# Nanobody substitutions against an Actinomycetes HIT domain-containing protein

Target, a HIT domain-containing protein from Actinomycetes: MATDPDCLFCSIAAGSMGVEFVYADADVVAFRDIAPKAPVHLLVIPRQHFRDVRELAGDPAAGAALLAGVAAVAEQERLPYFTTVFNTGAESGQSVFHVHAHLLSGSGQIWAHGG

Starting nanobody, numbered sequentially along the chain: QVQLVESGGGLVQAGGSLRLSCAASGFTGPIVIMGWYRQAPGKEREFVAAIAVANGITYYADSVKGRFTISRDNAKNTVYLQMNSLKPEDTAVYYCAVFGSPSRSNPVIRRYWGQGTQVTVSS

Predicted structure:
């Protein structure tokens, strides 16, 4: 499983920083955003390092696992409605280059969130 | 040019205390996490403690919980590690680490390391 030692999210997914997971399986982990933009703001990430959605798209099994993780987190957290956001590139608001789905709920419709 | 400057290492008897400091400079973009890692001879560098800049939430390795306390000075971008009840097993080079960006205009978060400070705990 490819990882990047300088990547914050690789360190979190490895369990090496003591971050509490809301959800974890063999392929993905989810944890709370430290600067939430909504009453519910979770990050769902693959354990494997993919820079962004473009890179993730090259691995269909990993892409499916990430989306399944989002759905599992939403069910566990009893979210009948939620928005999922992927930011790609620094100019679109991506600051950690390890693909992550923002899972947002409780703020109504969300059209442009940075992460 | 980012710089992380550690201080406070040294030799101490088991059961004693030390306080490490790390001053971070050159980050004109966001700093997300400040923390400490350590590396004993022949071992891989391991996580010790971290603090989230945005909300002050702290994280600790199981081996140091209850003995070490991480804190920060918001005004100075300085992180501290108070190490109490030190054991010979805590002997290592301690490295400051920052997950942050040197640039505001294109902020890409990466981990930056300090040069390390030696902590030696004698039995």
């Amino acid at each position: 499983m490819a990882t990047d030692p300088d990547c914050l999210f690789c360190s979190i997914a490895a369990g090496s920083m003591g971050v509490e997971f809301v959800y974890a399986d063999a392929d993905v982990v989810a944890f709370r955003d430290i600067a939430p933009k909504a009453p519910v703001h979770l990050l769902v990430i693959p354990r494997q390092h993919f820079r962004d959605v473009r890179e993730l798209a090259g691995d269909p099994a990993a892409g499916a696992a990430l989306l399944a993780g989002v759905a599992a987190v939403a069910e566990q957290e009893r979210l009948p409605y939620f928005t999922t956001v992927f930011n790609t590139g620094a100019e679109s608001g991506q600051s950690v280059f390890h693909v992550h789905a923002h899972l947002l709920s409780g703020s109504g419709q969300i059209w442009a969130h940075g992460g | 040019q980012v710089q992380l400057v550690e201080s406070g290492g040294g030799l101490v008897q088991a059961g004693g205390s030390l306080r490490l400091s790390c001053a971070a400079s050159g980050f004109t973009g966001p700093i997300v996490i400040m923390g400490w890692y350590r590396q004993a001879p022949g071992k891989e560098r391991e996580f010790v403690a971290a603090i989230a800049v945005a909300n002050g939430i702290t994280y600790y390795a199981d081996s140091v919980k209850g003995r070490f306390t991480i804190s920060r000075d918001n005004a100075k971008n300085t992180v501290y590690l108070q190490m109490n009840s030190l054991k010979p097993e805590d002997t290592a080079v301690y490295y400051c680490a920052v997950f942050g960006s040197p640039s505001r205009s294109n902020p890409v978060i990466r981990r930056y390391w300090g040069q390390g400070t030696q902590v030696t705990v004698s039995s």

All structures and binding effects described here came from computation rather than measurement.

1. After Y to W at position 59, in CDR2, predicted affinity was about level with the starting design. Tyrosine had rested against target V19, whereas tryptophan met M17, G18 and I34 and hydrogen-bonded to the M17 backbone. The larger ring apparently traded one set of contacts for an equivalent one, and Y59 stayed.

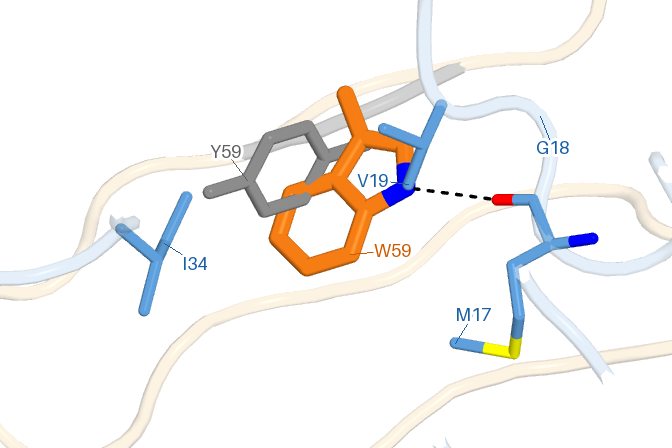
Y to W at position 59 near target M17, G18, V19 and I34, with the old binder laid onto the new pose (old side chain gray, new orange, target blue). These views use one predicted model apiece and draw its polar contacts as dashes; some don't hold up in repeat predictions, and the text doesn't count them.

2. The predicted outcome for Y to V at position 59 was a large loss against the starting design. The mutant could not be placed reliably on the target. Valine was probably too short to replace the ring that covered target V19.

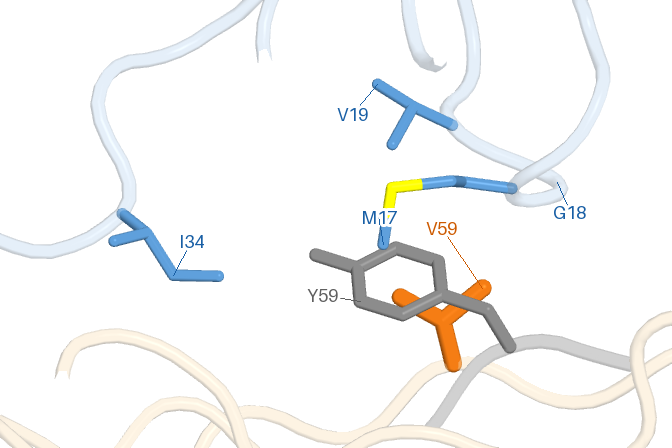
Y to V at position 59, with target M17, G18, V19 and I34.

3. Modelled binding for a mutant combining N to D at position 55, V to Y at position 108 and R to L at position 110 was far weaker than for the starting design. N55 had hydrogen-bonded to the target's I34 backbone, while in CDR3, V108 had leaned on target F97 and R110 had grazed target D6. No dependable complex emerged, and no single substitution could be blamed.

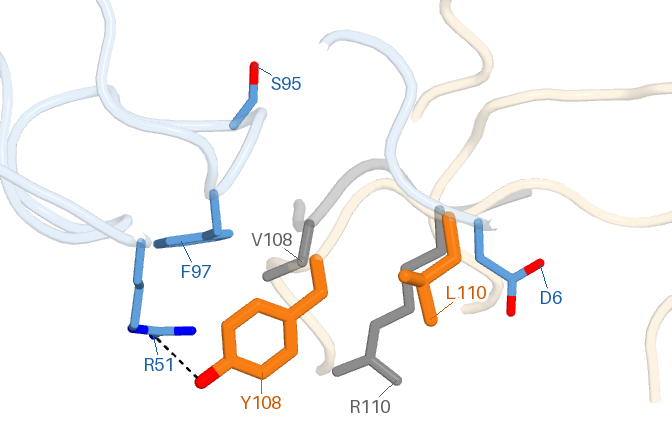
V to Y at position 108 and R to L at position 110, with target D6, R51, S95 and F97.

4. After A to F at position 54, in CDR2, predicted affinity fell below that of the starting design. Alanine had only brushed target I34, and phenylalanine lay against target A35. The contacts did not explain the loss.

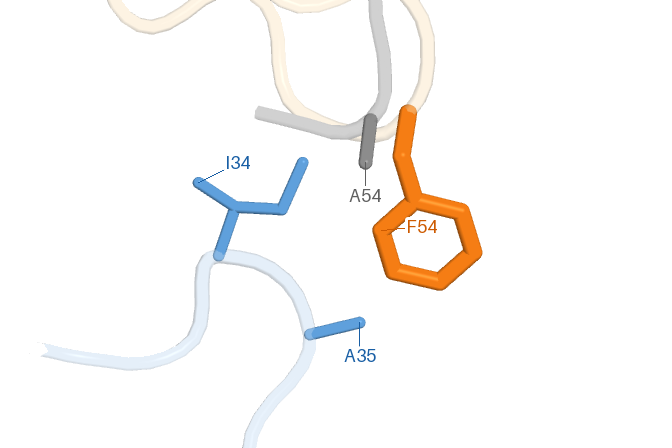
A to F at position 54, with target I34 and A35.

5. The computed result for Y to R at position 59 was a loss relative to the starting design. Arginine still reached target V19 and added G18, but a flexible, charged chain probably suited this nonpolar patch less well than a flat ring.

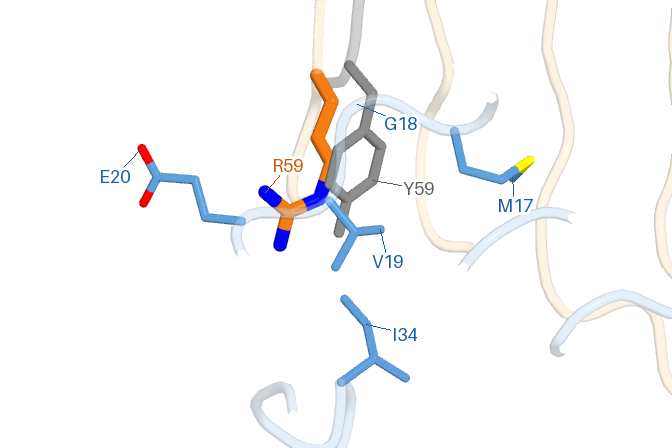
Y to R at position 59, with target M17, G18, V19, E20 and I34.

6. Predicted binding with V to G at position 108 was stronger than for the starting design. Glycine kept only glancing contact with target S95 and F97, where valine had pressed on F97, but the binder's neighboring P107 now met target A90. Removing the side chain may have let CDR3 settle more comfortably. This mutant became the best design so far.

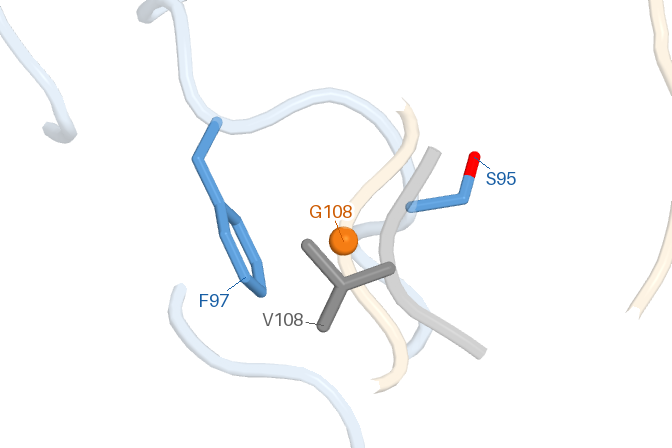
V to G at position 108, with target S95 and F97.

7. After F to L at position 99, in CDR3, expected affinity dropped far below that of the best design so far. Phenylalanine had sat against target L8 and M17, and the leucine mutant had no trustworthy placement. Hydrophobicity alone seemed insufficient without the ring's breadth.

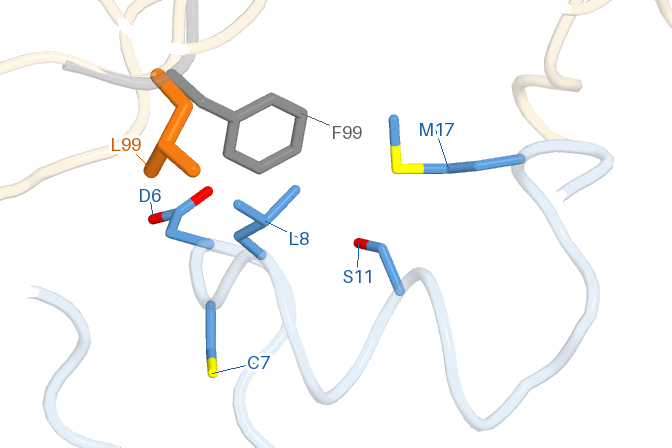
F to L at position 99 near target D6, C7, L8, S11 and M17, with the mutant laid onto the earlier design's pose.

8. The predicted outcome for three CDR2 substitutions, A to N at position 50, I to E at position 57 and Y to F at position 59, was a gain over the best design so far. N50 hydrogen-bonded to the backbone of target M17, a residue alanine had hardly reached. E57 lay against target I34, where isoleucine had made no lasting contact, and F59 covered target G18 as well as V19. The binder's F47 also gained G18, while its I33 lost L8. A fuller grip on these target loops may have helped, though the credit could not be divided. All three were carried forward.

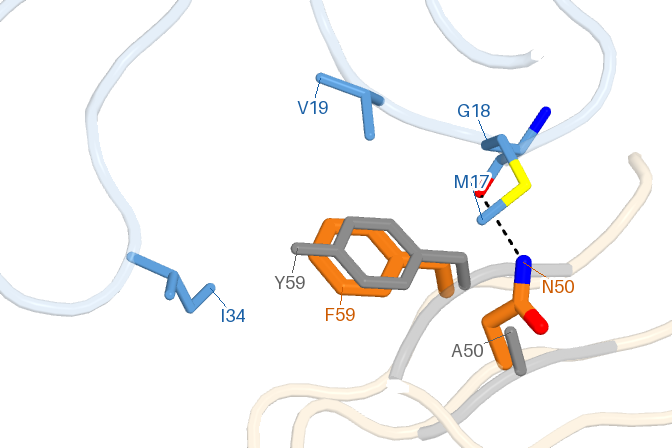
Y to F at position 59 and A to N at position 50, with target M17, G18, V19 and I34.

9. Modelled binding with A to L at position 52, in CDR2, was weaker than for the best design so far. Both residues contacted target I34, but the binder's N55 lost its hydrogen bond to that residue and its F59 left target V19. Although binder I33 regained target L8, the extra bulk seemed to displace useful neighbors.

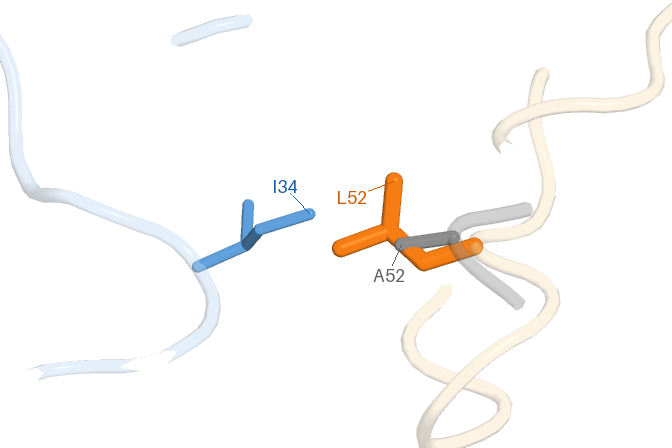
A to L at position 52, with target I34.

10. After N to Y at position 55, predicted affinity roughly matched the best design so far. Tyrosine gave up asparagine's contact and hydrogen bond with target I34 and lay against A35 and P36 instead. Binder I33 and A54 also picked up contacts. The added packing plausibly offset the lost bond, and N55 stayed.

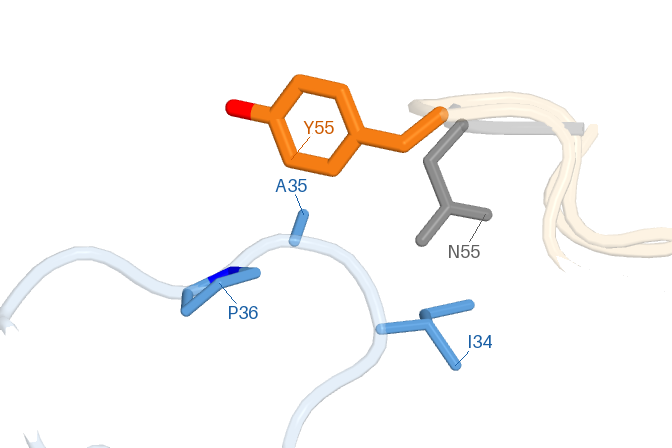
N to Y at position 55, with target I34, A35 and P36.

11. The computed result for I to W at position 33, in CDR1, was a gain over the best design so far. Isoleucine had engaged only target M17, whereas tryptophan spanned L8, M17 and V19, and the binder's F99 gained target C7. The broad indole ring appeared to fill this hydrophobic patch more completely, and W33 was carried forward.

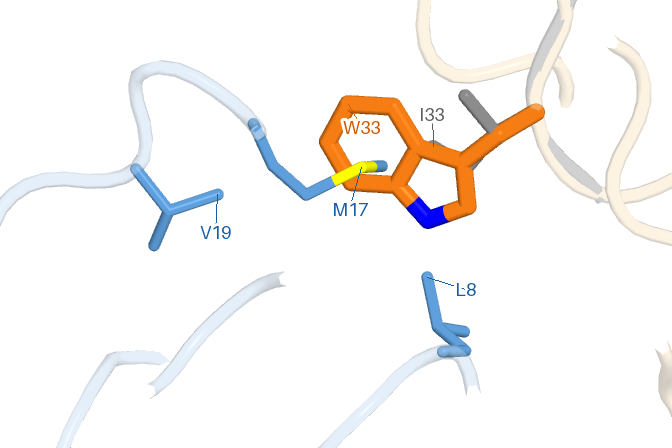
I to W at position 33, with target L8, M17 and V19.

12. Predicted binding with F to Y at position 99 was about level with the best design so far. The ring kept target L8 and M17, lost C7 and gained a hydrogen bond to S11, while binder R111 formed a salt bridge with target D6. Keeping the ring apparently mattered more than adding polar bonds, which must compete with water. F99 stayed.

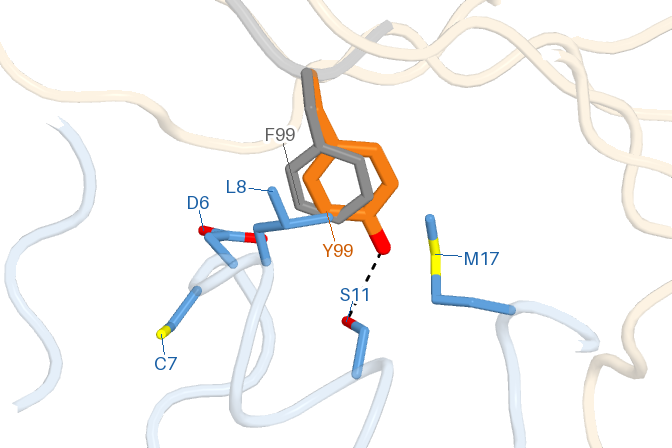
F to Y at position 99, with target D6, C7, L8, S11 and M17.

13. After W to V at position 33, F to L at position 99 and G to L at position 108, expected affinity was far below that of the best design so far. The mutant lacked both rings that had covered target L8 and M17, added bulk near target S95 and F97, and yielded no credible complex. L99 alone had been very damaging in an earlier design, so the effects of the other two remained unclear.

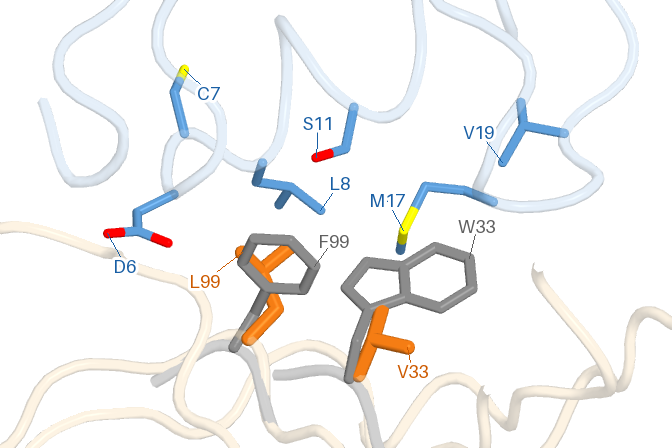
F to L at position 99 and W to V at position 33 near target D6, C7, L8, S11, M17 and V19, with the mutant laid onto the earlier design's pose.

14. The predicted outcome for F to I at position 99 was a large loss against the best design so far. Isoleucine retained target L8 and M17 but missed C7, and binder I109 lost its packing against target S95. Binder Y37 gained a contact with target S16. As with leucine, a branched chain seemed a poor replacement for an aromatic ring.

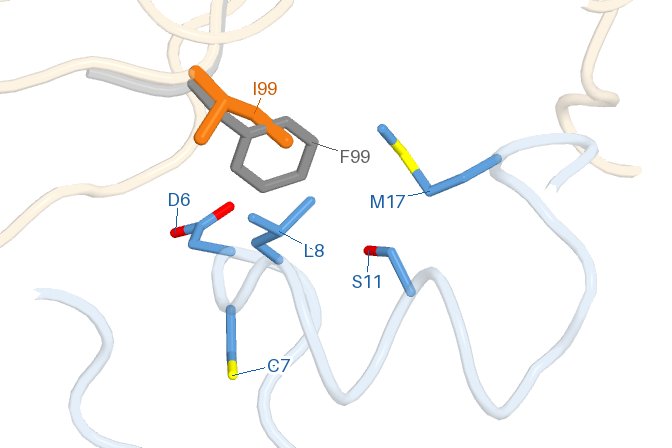
F to I at position 99, with target D6, C7, L8, S11 and M17.

15. Modelled binding with F to Y at position 59 was similar to that of the best design so far. Both rings covered target G18 and V19, while contact with target I34 shifted from binder N55 and E57 to W33 and A54. The hydroxyl seemed unimportant, suggesting that the gain in mutant 8 owed more to positions 50 and 57. F59 stayed.

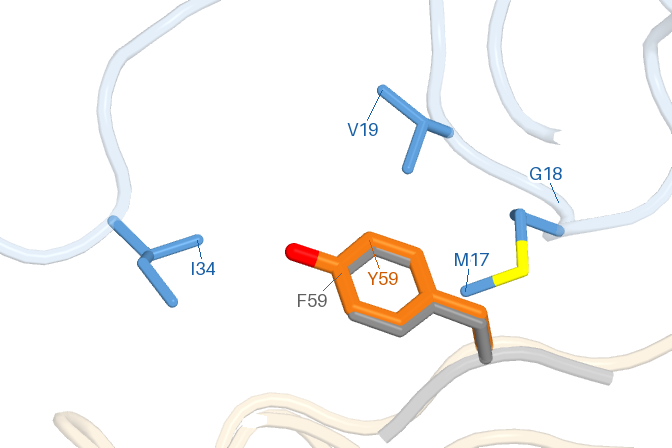
F to Y at position 59, with target M17, G18, V19 and I34.

16. After I to V at position 109, in CDR3, predicted affinity was essentially unchanged from the best design so far. Valine preserved the backbone-to-backbone hydrogen bond with target S95 and the packing against S95 and V96. Isoleucine's extra carbon apparently added little, but I109 stayed.

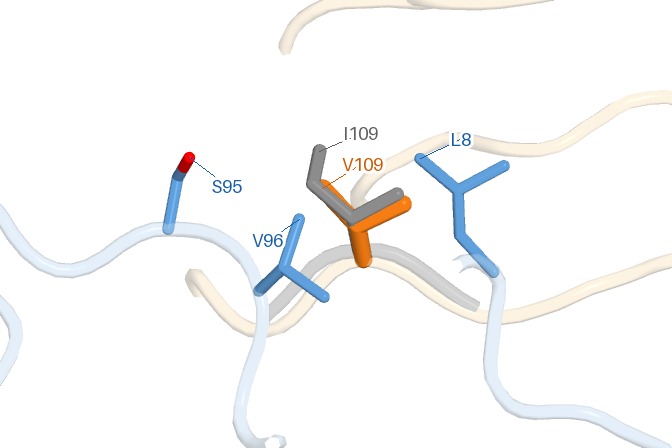
I to V at position 109, with target L8, S95 and V96.

17. The computed result for R to H at position 111, in CDR3, was a large loss against the best design so far. Histidine kept the backbone pairing and contact with target D6 but lost arginine's hydrogen bonds to target S11 and the P5 backbone. It probably lacked the reach and the multiple donors needed to bridge them.

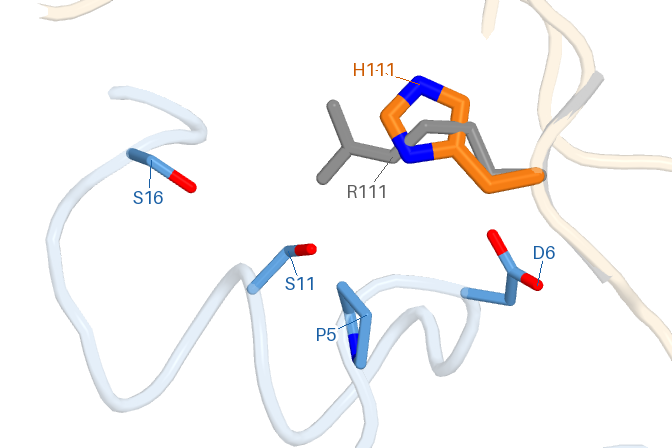
R to H at position 111, with target P5, D6, S11 and S16.

The best design overall was mutant 11, which carried W33, N50, E57, F59 and G108. It was predicted to bind far better than the starting nanobody, with a confidently modelled interface.

Final sequence: QVQLVESGGGLVQAGGSLRLSCAASGFTGPIVWMGWYRQAPGKEREFVANIAVANGETFYADSVKGRFTISRDNAKNTVYLQMNSLKPEDTAVYYCAVFGSPSRSNPGIRRYWGQGTQVTVSS

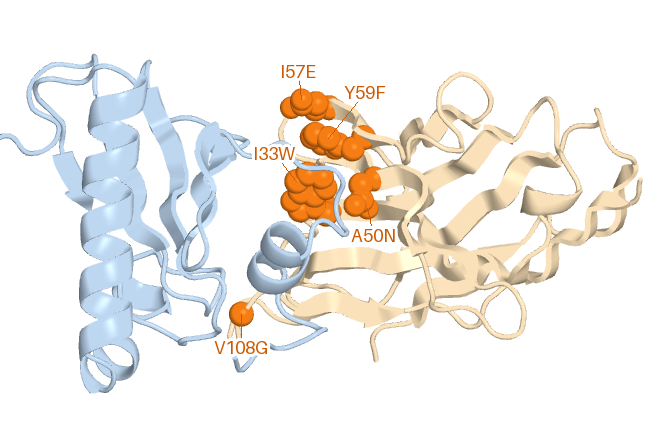
The whole final complex, with the target pale blue, the binder pale orange and side chains that differ from the start as orange spheres.

The predictions favored aromatic rings over the target's hydrophobic patch at L8, M17 and V19: tryptophan at binder position 33, phenylalanine or tyrosine at 99, and a ring at 59, supported by framework F47. Around this core, the final binder's Y37 and N50 hydrogen-bonded to the backbone of target S16 and M17, and a small A52 sat against target I34 alongside N55 and E57.

In CDR3, the predictions favored glycine at 108, isoleucine or valine at 109 against target S95 and V96, and arginine at 111 to reach target P5 and S11. Binder R110 added salt bridges to target D4 and D6. The choices to avoid, by these predictions, were leucine or isoleucine at 99, valine or arginine at 59, added bulk at 52 or 54, and histidine at 111.